# Recognition of a Pseudomonas cytoplasmic protein by a helical minibinder

A site that mixes exposed rings with acidic side chains makes competing demands on a binder, which must cover the nonpolar surface without stranding carboxylates away from water. A cytoplasmic protein from Pseudomonas posed this problem, with phenylalanine and proline set among glutamate, aspartate and serine in a site built largely from loops.

Target sequence: MNHFDTELEKSLKTDNIHYERLPKKDEENLINKIQQKITFSGSQINWKILQNATDLSHIDKSLAFSEISEKLNSLGVQRVIFLGDSAIEYAYSIAIADLRRALDIFAEFPQHTYIFPEQLHWIACLAFEGHIDYADLPYDEA

Starting minibinder, 88 residues: SMSKEEAEEIKKLIEKYLEVAERTKKQPATEEDRKELLEIGEKIVDEMPEDEDFKGLKELGEYLVGDYPKAFKKLAKHMLAYLEDILK

Predicted starting complex, target first:
């Protein structure tokens, strides 16, 4: 486990954030789901083709993280996945009650951080240069 | 493992990088500022350790230093904090 993950987990533990580090196989499955449901334009999600895409990059960061937290809470999920594309090696499952504080911690790492429930019907990204976006994703219909 | 002398040298480079970056935060950097930041940033990457605690650090630094200066600044801050702990 690299130093970034060690530093991250120390911060999560210090703040009493309930987390699980996901096995690499589970992370691989999540990455595959993302690649199946999301079109990328270079290194970035192609937000303009997604439903209800919202750009929070121009508002106060604290307000943006509060809006992301409210959206995820409104979905009724118990846990939220954080997945980084570079600095953080592992994916993490974070309890919804700790989401707002976890956003502050993950945002300080030099990576794109993807934030989504396991069912992947919604996604947000905290990008390298501080861009913040979210959007709805299609449900898998029964 | 990194000696204290090596840690001090990298720390000085990082401090200089962050000083120049602070100078440019209000506006798009001039071409001279970008060149200076790139030169210092590349020296930091060259000096980065390849130990188990910072696995992939050099590769990440190389990826960020030219094209993603705000993200490289975050990396530099994490490195500075780590180096300060070593030098205590």
């Amino acid at each position: 486990m690299n130093h970034f993950d060690t530093e991250l987990e120390k911060s999560l533990k210090t703040d009493n954030i309930h987390y699980e580090r996901l096995p690499k196989k589970d992370e691989e499955n999540l990455i595959n789901k993302i690649q199946q449901k999301i079109t990328f334009s270079g290194s970035q999600i192609n937000w303009k083709i997604l439903q209800n895409a919202t750009d929070l990059s121009h508002i106060d960061k604290s307000l943006a993280f509060s809006e992301i937290s409210e959206k995820l809470n409104s979905l009724g999920v118990q846990r939220v996945i954080f997945l980084g594309d570079s600095a953080i090696e592992y994916a993490y499952s974070i309890a919804i009650a700790d989401l707002r504080r976890a956003l502050d911690i993950f945002a300080e790492f030099p990576q794109h951080t993807y934030i989504f429930p396991e069912q992947l019907h919604w996604i947000a990204c905290l990008a390298f240069e501080g861009h913040i976006d979210y959007a709805d994703l299609p449900y898998d219909e029964a | 493992s990194m000696s204290k002398e090596e840690a001090e040298e990298i720390k000085k480079l990082i401090e200089k990088y962050l000083e120049v970056a602070e100078r440019t935060k209000k506006q798009p950097a001039t071409e001279e500022d970008r060149k200076e930041l790139l030169e210092i940033g590349e020296k930091i990457v060259d000096e980065m350790p390849e130990d188990e605690d910072f696995k992939g650090l050099k590769e990440l630094g190389e990826y960020l230093v030219g094209d993603y200066p705000k993200a490289f600044k975050k990396l530099a801050k994490h490195m500075l904090a780590y180096l300060e702990d070593i030098l205590k």

Every structure and binding effect described here was a plausible estimate from a structure prediction model, and none was measured.

At the start, binder residues Tyr63 and Leu64 of helix 3, Tyr68 of the following loop and Ala71 of helix 4 gathered around target Phe128. Further along helix 4, Leu75 lay against target Phe4 and Pro110, while Lys74 and His78 formed hydrogen bonds to the target backbone. Target His3 met binder Asp53, Phe54 and Tyr82. Each mutant was built on and compared with the baseline, the best design up to that point.

## K55L

K55L, in helix 3, was predicted to destabilize the complex. Binder Lys55 had no consistent contact with the target, and the mutant could not be placed reliably, so the contacts did not explain the loss. The starting design remained the baseline.

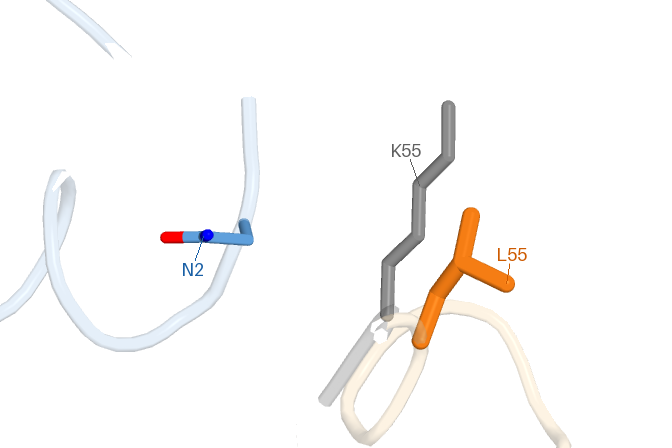
K55L near target Asn2, with the old side chain in gray, the new one in orange and the target in blue. Dashes in these pictures mark polar contacts in a single prediction; the discussion ignores those that don't recur across predictions.

## F54W

The F54W mutant was predicted to bind worse. Binder Phe54, in helix 3, had rested against target His3, whereas tryptophan gave no dependable binding geometry. The larger indole may have been difficult to accommodate, and phenylalanine was kept.

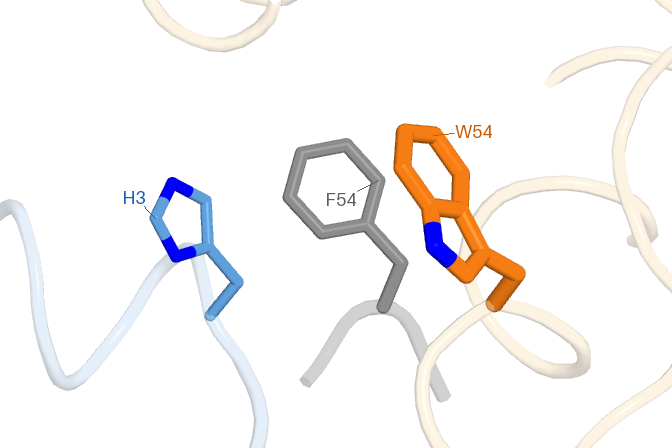
F54W beside target His3.

## F54Y

F54Y made the binder less likely to bind, by the model. Tyrosine added only a hydroxyl to the ring that had touched target His3, yet the arrangement of the complex became uncertain. Both replacements added bulk and a polar group, which this position perhaps could not accept. The baseline was unchanged.

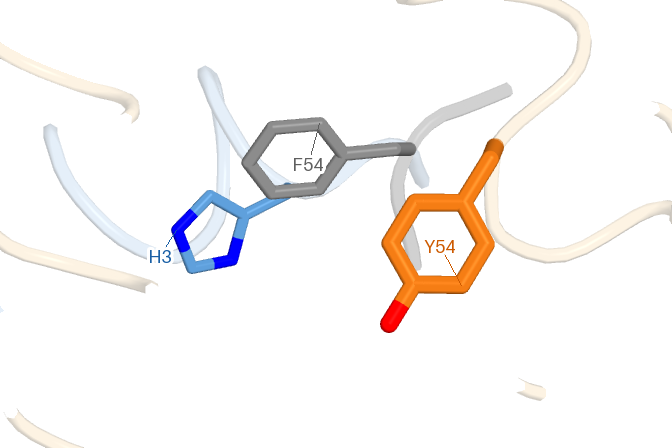
F54Y shown with target His3.

## G61A

G61A, in helix 3, was predicted to stabilize the complex. Neither glycine nor alanine kept a contact with the target, but the binder shifted on the site. Its Leu57 and Leu60 gained packing against target Pro110, and its Tyr63 moved from target Phe128 to Glu129. Target His3 lost its backbone hydrogen bond with binder Asp53 and its contact with binder Phe54.

Alanine favors a helix more than glycine does, so the added methyl group may have acted indirectly, steadying helix 3 or adjusting its packing. G61A became the baseline.

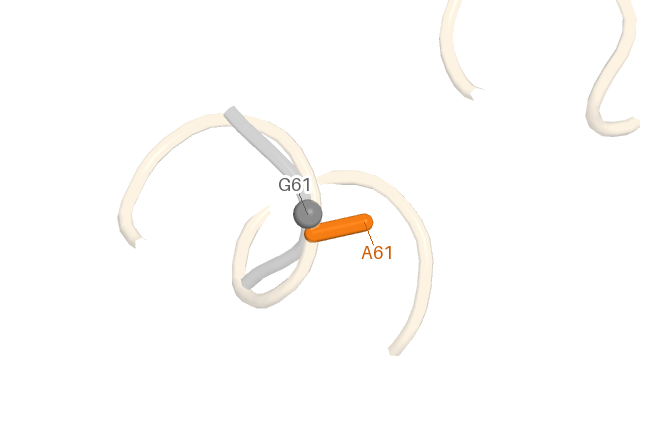
G61A, with no target residue close enough to be drawn.

## L60E

With L60E, the binder was predicted to bind far worse. Leu60, in helix 3, had lain against target Pro110 and Phe128, and the glutamate mutant had no well-defined placement. A carboxylate among those rings would probably have shed water without finding a compensating charge. Leucine was retained.

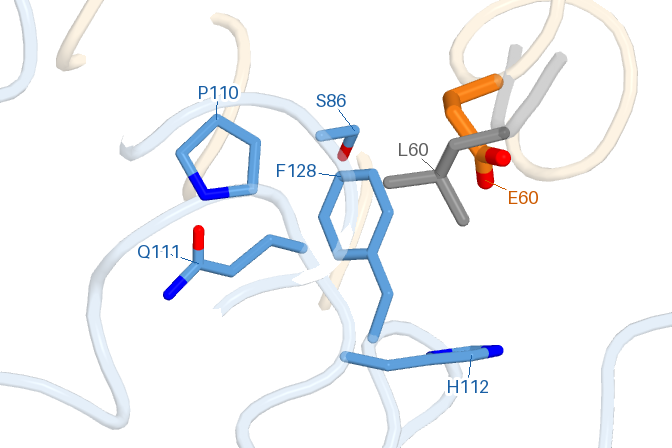
L60E among target Ser86, Pro110, Gln111, His112 and Phe128.

## K74F

K74F, in helix 4, was predicted to destabilize the complex greatly. In the baseline, binder Lys74 formed a salt bridge with target Glu108 and leaned on target Phe128, although it also lay near the like charge of target Lys61. No reliable complex emerged with phenylalanine. The ring offered nonpolar surface but presumably could not replace a flexible chain with a charged tip, and the substitution was dropped.

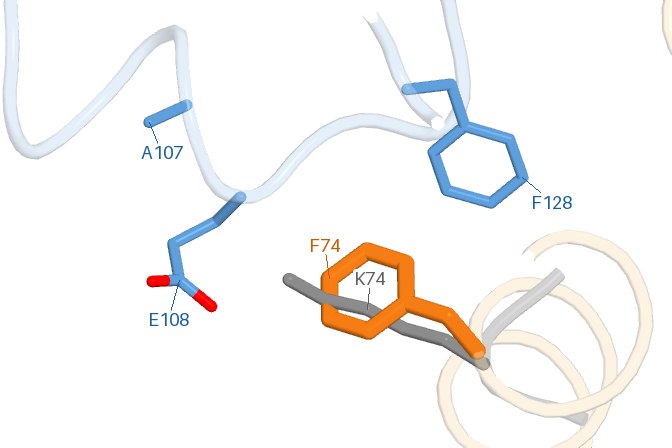
K74F with target Ala107, Glu108 and Phe128.

## L57Y

The L57Y mutant was predicted to bind about as well as the baseline. Leu57, in helix 3, had touched target Phe4, Ser86, Ala87 and Pro110, while tyrosine met His3 and Phe4. As the binder shifted, its Leu60 reached target Phe4 and Ala87, and its Tyr63 returned from target Glu129 to Phe128. Binder Lys74 lost the salt bridge but also escaped target Lys61. These gains and losses appeared to cancel, and the baseline kept leucine.

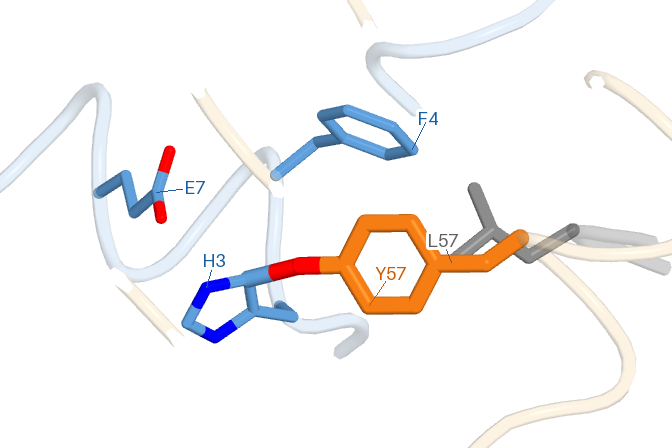
L57Y near target His3, Phe4 and Glu7.

## L60I

L60I left the binder far less likely to bind, by the model. Leucine's packing against target Pro110 and Phe128 gave way to an uncertain geometry, even though isoleucine is equally large and also nonpolar. Isoleucine branches next to the backbone, which alters its reach and suits a helix less well. Together with L60E, this suggested a need for leucine's shape as well as its hydrophobicity, and Leu60 stayed.

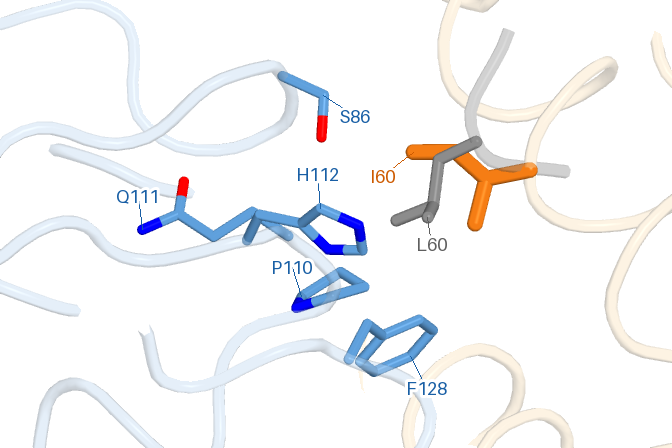
L60I with target Ser86, Pro110, Gln111, His112 and Phe128.

## K74D

A large destabilization of the complex was predicted for K74D. Lysine had reached target Glu108 and Phe128, but the aspartate mutant could not be positioned with confidence. A short, negative side chain would probably have covered less of the ring and repelled the glutamate. The charge reversal was not carried forward.

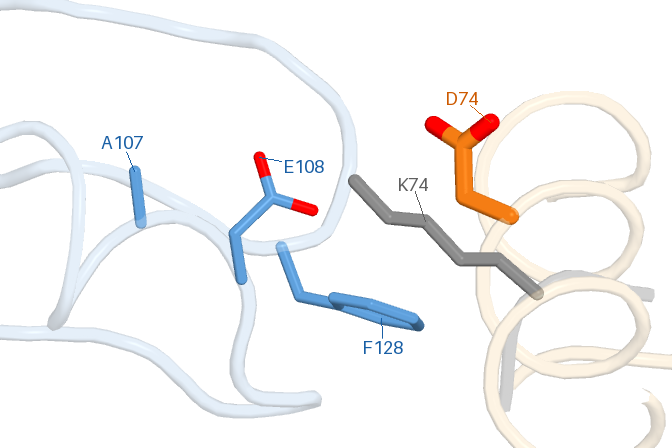
K74D beside target Ala107, Glu108 and Phe128.

## L57I

L57I left the predicted stability of the complex essentially unchanged. Of leucine's partners, isoleucine kept only target Phe4. The binder shifted so that its Leu60 exchanged target Pro110 for Ala87, its Tyr63 exchanged target Glu129 for Phe128, and its Lys74 met target Pro110 while leaving the vicinity of target Lys61. As with tyrosine, other residues seemed to make up the lost packing. The baseline stood.

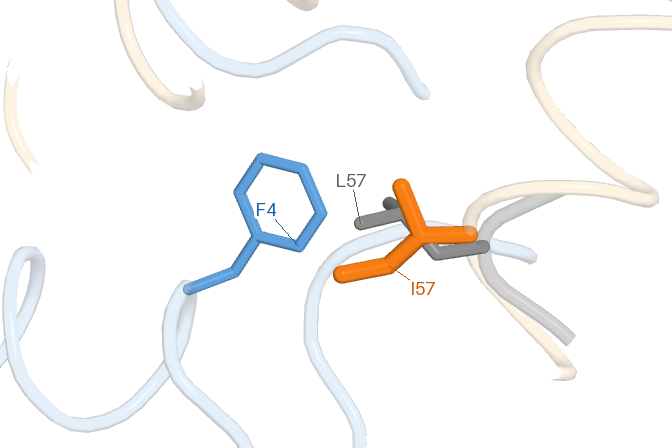
L57I next to target Phe4.

## L75I

The L75I mutant was predicted to bind much worse. Leu75, in helix 4, had contacted target Pro110, and its isomer yielded no trustworthy arrangement. Moving the branch toward the backbone may have disturbed either that contact or the helix itself. Leucine was kept.

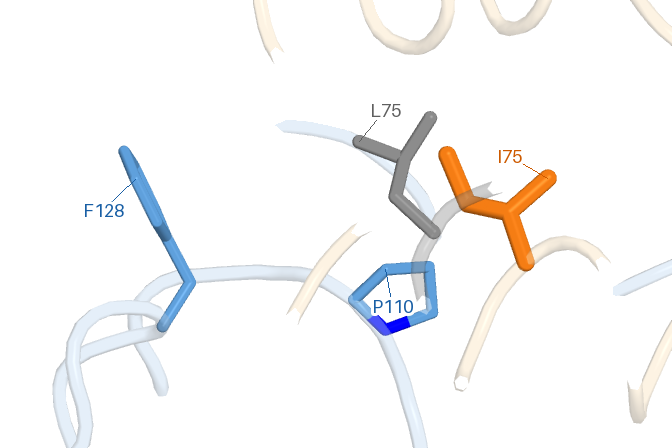
L75I with target Pro110 and Phe128.

## Y68V

By the model, Y68V made binding far less likely. Tyr68, in the loop between helices 3 and 4, had rested on target Glu129, while the valine mutant found no settled position. Valine's branching restricts the backbone and may have been a poor match for this turn. The substitution was discarded.

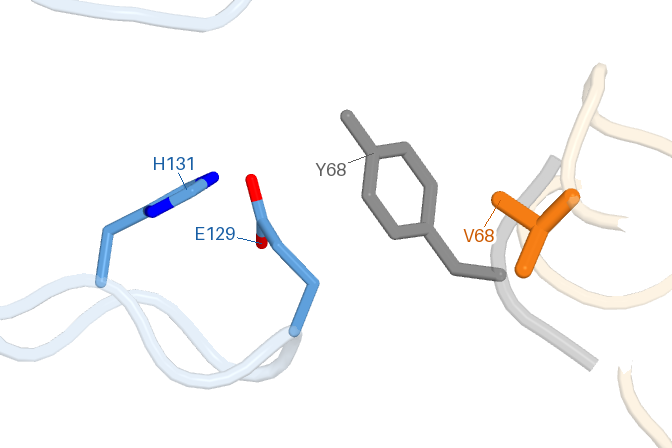
Y68V near target Glu129 and His131.

## L57N

L57N was predicted to destabilize the complex severely. Binder Leu57 had covered target Phe4, Ser86, Ala87 and Pro110, and with asparagine the binder's placement became doubtful. Tyrosine and isoleucine had both been tolerated and both still reached Phe4, so the position seemed to need substantial nonpolar surface more than an exact shape. The small, polar amide offered little of it, and the baseline retained leucine.

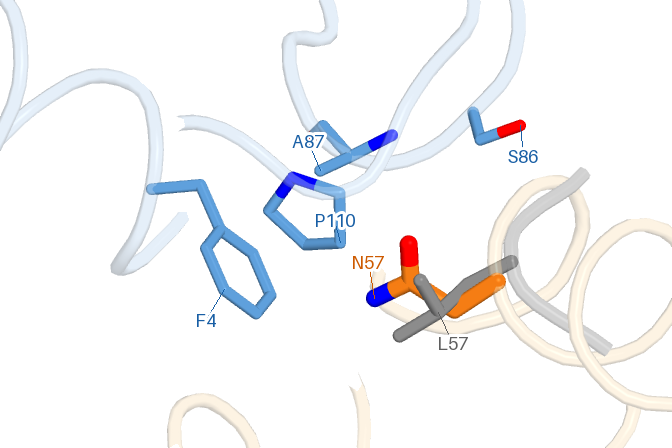
L57N among target Phe4, Ser86, Ala87 and Pro110.

## Y82N

The Y82N mutant was predicted to bind far worse. Binder Tyr82, late in helix 4, had lain against target His3, whereas asparagine produced no convincing complex. The shorter side chain probably could not reproduce the ring's packing, and it may also have weakened the helix. Tyrosine stayed.

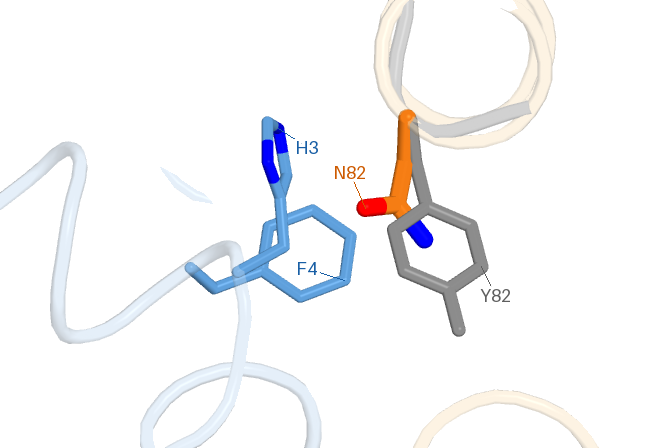
Y82N with target His3 and Phe4.

## K74I

With K74I, binding became much less likely, by the model. Lysine's salt bridge to target Glu108 and contact with target Phe128 gave way to an ill-defined arrangement. Aromatic, acidic and aliphatic replacements had all fared badly, suggesting that the position depended on lysine's combination of reach and a positive, hydrogen-bonding tip. The baseline kept Lys74.

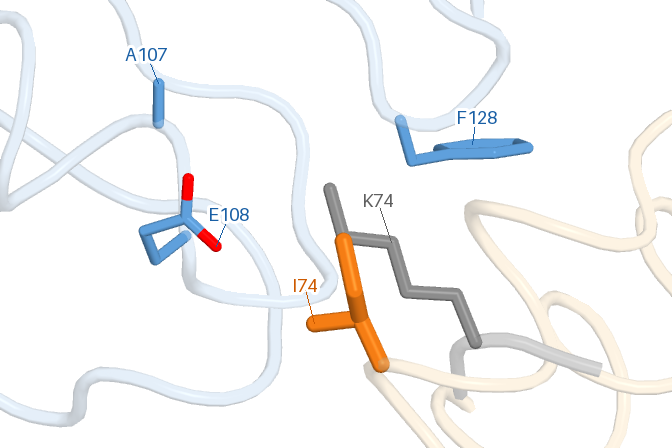
K74I near target Ala107, Glu108 and Phe128.

## Y68D

The Y68D mutant was predicted to bind better. The local contact did not explain this, since tyrosine's packing against target Glu129 was replaced by a nearby like charge. Elsewhere, binder Asp53 and Lys74 gained hydrogen bonds to the backbone of target His3 and Phe128, respectively, and binder His78 gained contact with Phe128. Binder Leu60 and Tyr63 lost their respective contacts with target Pro110 and Glu129, and Lys74 moved clear of target Lys61.

Aspartate is common in turns, so the loop may have needed a conformation that tyrosine tolerated, aspartate favored and valine resisted. G61A/Y68D became the baseline.

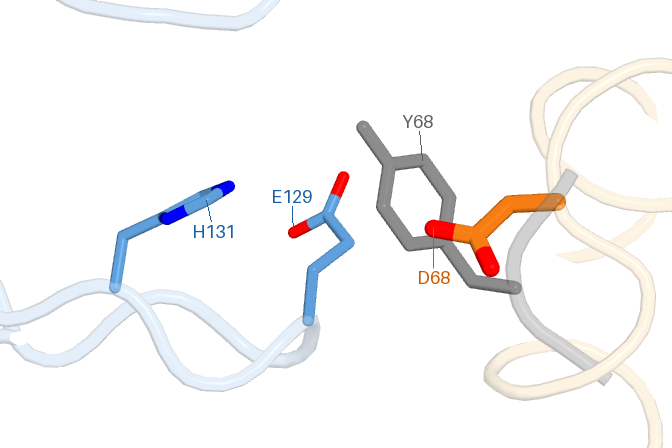
Y68D near target Glu129 and His131.

## H78K

H78K, in helix 4, was predicted to destabilize the complex. Lysine preserved histidine's contacts with target Pro110 and Phe128 and added both a salt bridge to target Glu108 and a hydrogen bond to its backbone. Binder Gly56 and Tyr63 also gained hydrogen bonds, to target Ser86 and Gln44, respectively.

Binder Asp53, however, lost its bond to the backbone of target His3 and approached the like charge of target Glu89. That change, or the cost of desolvating and ordering a lysine, may have outweighed the new polar contacts. His78 remained in the baseline.

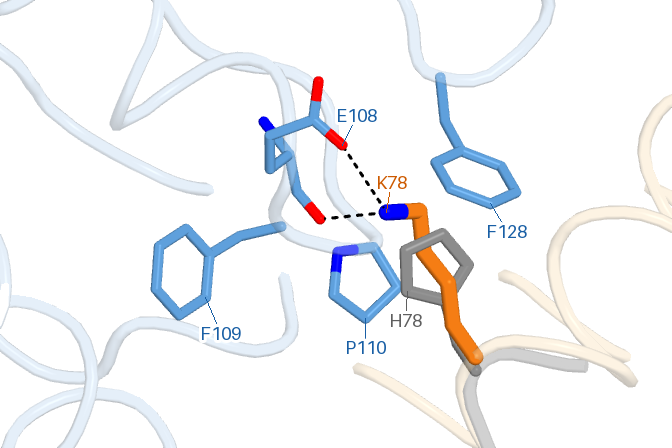
H78K among target Glu108, Phe109, Pro110 and Phe128.

## E59R

E59R, in helix 3, was predicted to stabilize the complex greatly. Binder Glu59 had made no persistent contact with the target, and arginine only grazed target Asp85, so direct contact hardly accounted for the size of the gain. A plausible explanation was electrostatic: the substitution removed a negative charge near an acidic surface and supplied a positive one, which could attract without a close ion pair. Arg59 was carried forward.

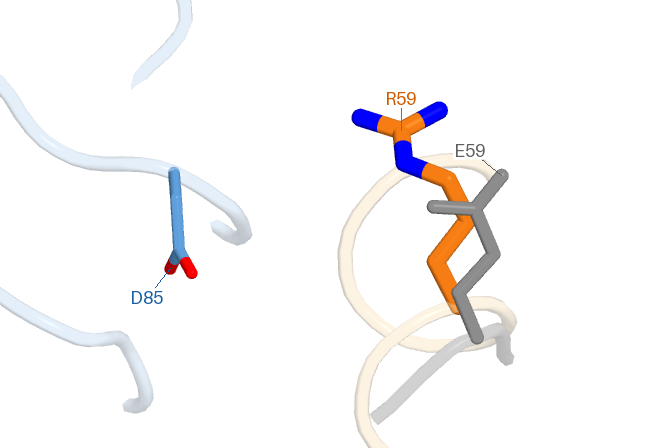
E59R beside target Asp85.

## E59R/G61A/Y68D

The best design overall combined E59R/G61A/Y68D. It was predicted to bind far better than the starting minibinder, and its interface was modelled with confidence.

Final sequence: SMSKEEAEEIKKLIEKYLEVAERTKKQPATEEDRKELLEIGEKIVDEMPEDEDFKGLKRLAEYLVGDDPKAFKKLAKHMLAYLEDILK

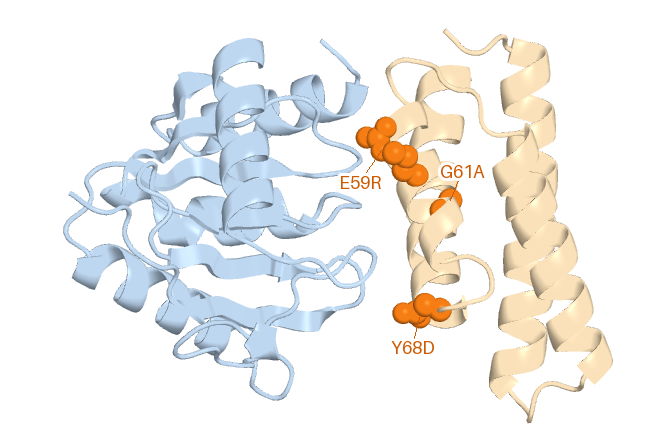
The whole final complex, with the target in pale blue, the binder in pale orange and the E59R/G61A/Y68D side chains as orange spheres.

The predictions favored a binder that covered target Phe4, Pro110 and Phe128. In the final complex, binder Leu60, Leu64, Lys74, Leu75 and His78 surrounded Phe128, binder Leu57 spanned Phe4 and Pro110, and binder Tyr82 met target His3 and Phe4. Hydrogen bonds from binder Glu52, Asp53 and Lys74 to the target backbone, and from binder Tyr63 to target Ser43, accompanied this packing.

Among the side chains tried, the model preferred leucine at binder positions 60 and 75, lysine at 74, histidine at 78 and tyrosine at 82, while position 57 accepted leucine, isoleucine or tyrosine. The predicted gains came from outside this packed center: a helix-favoring alanine at 61, an aspartate in the loop at 68 and an arginine at 59, near target Asp85. The changes to avoid were branching next to the backbone at 60, 68 or 75, a carboxylate at 60, a small amide at 57 or 82, a larger ring at 54, leucine at 55, lysine at 78 and loss of the lysine at 74.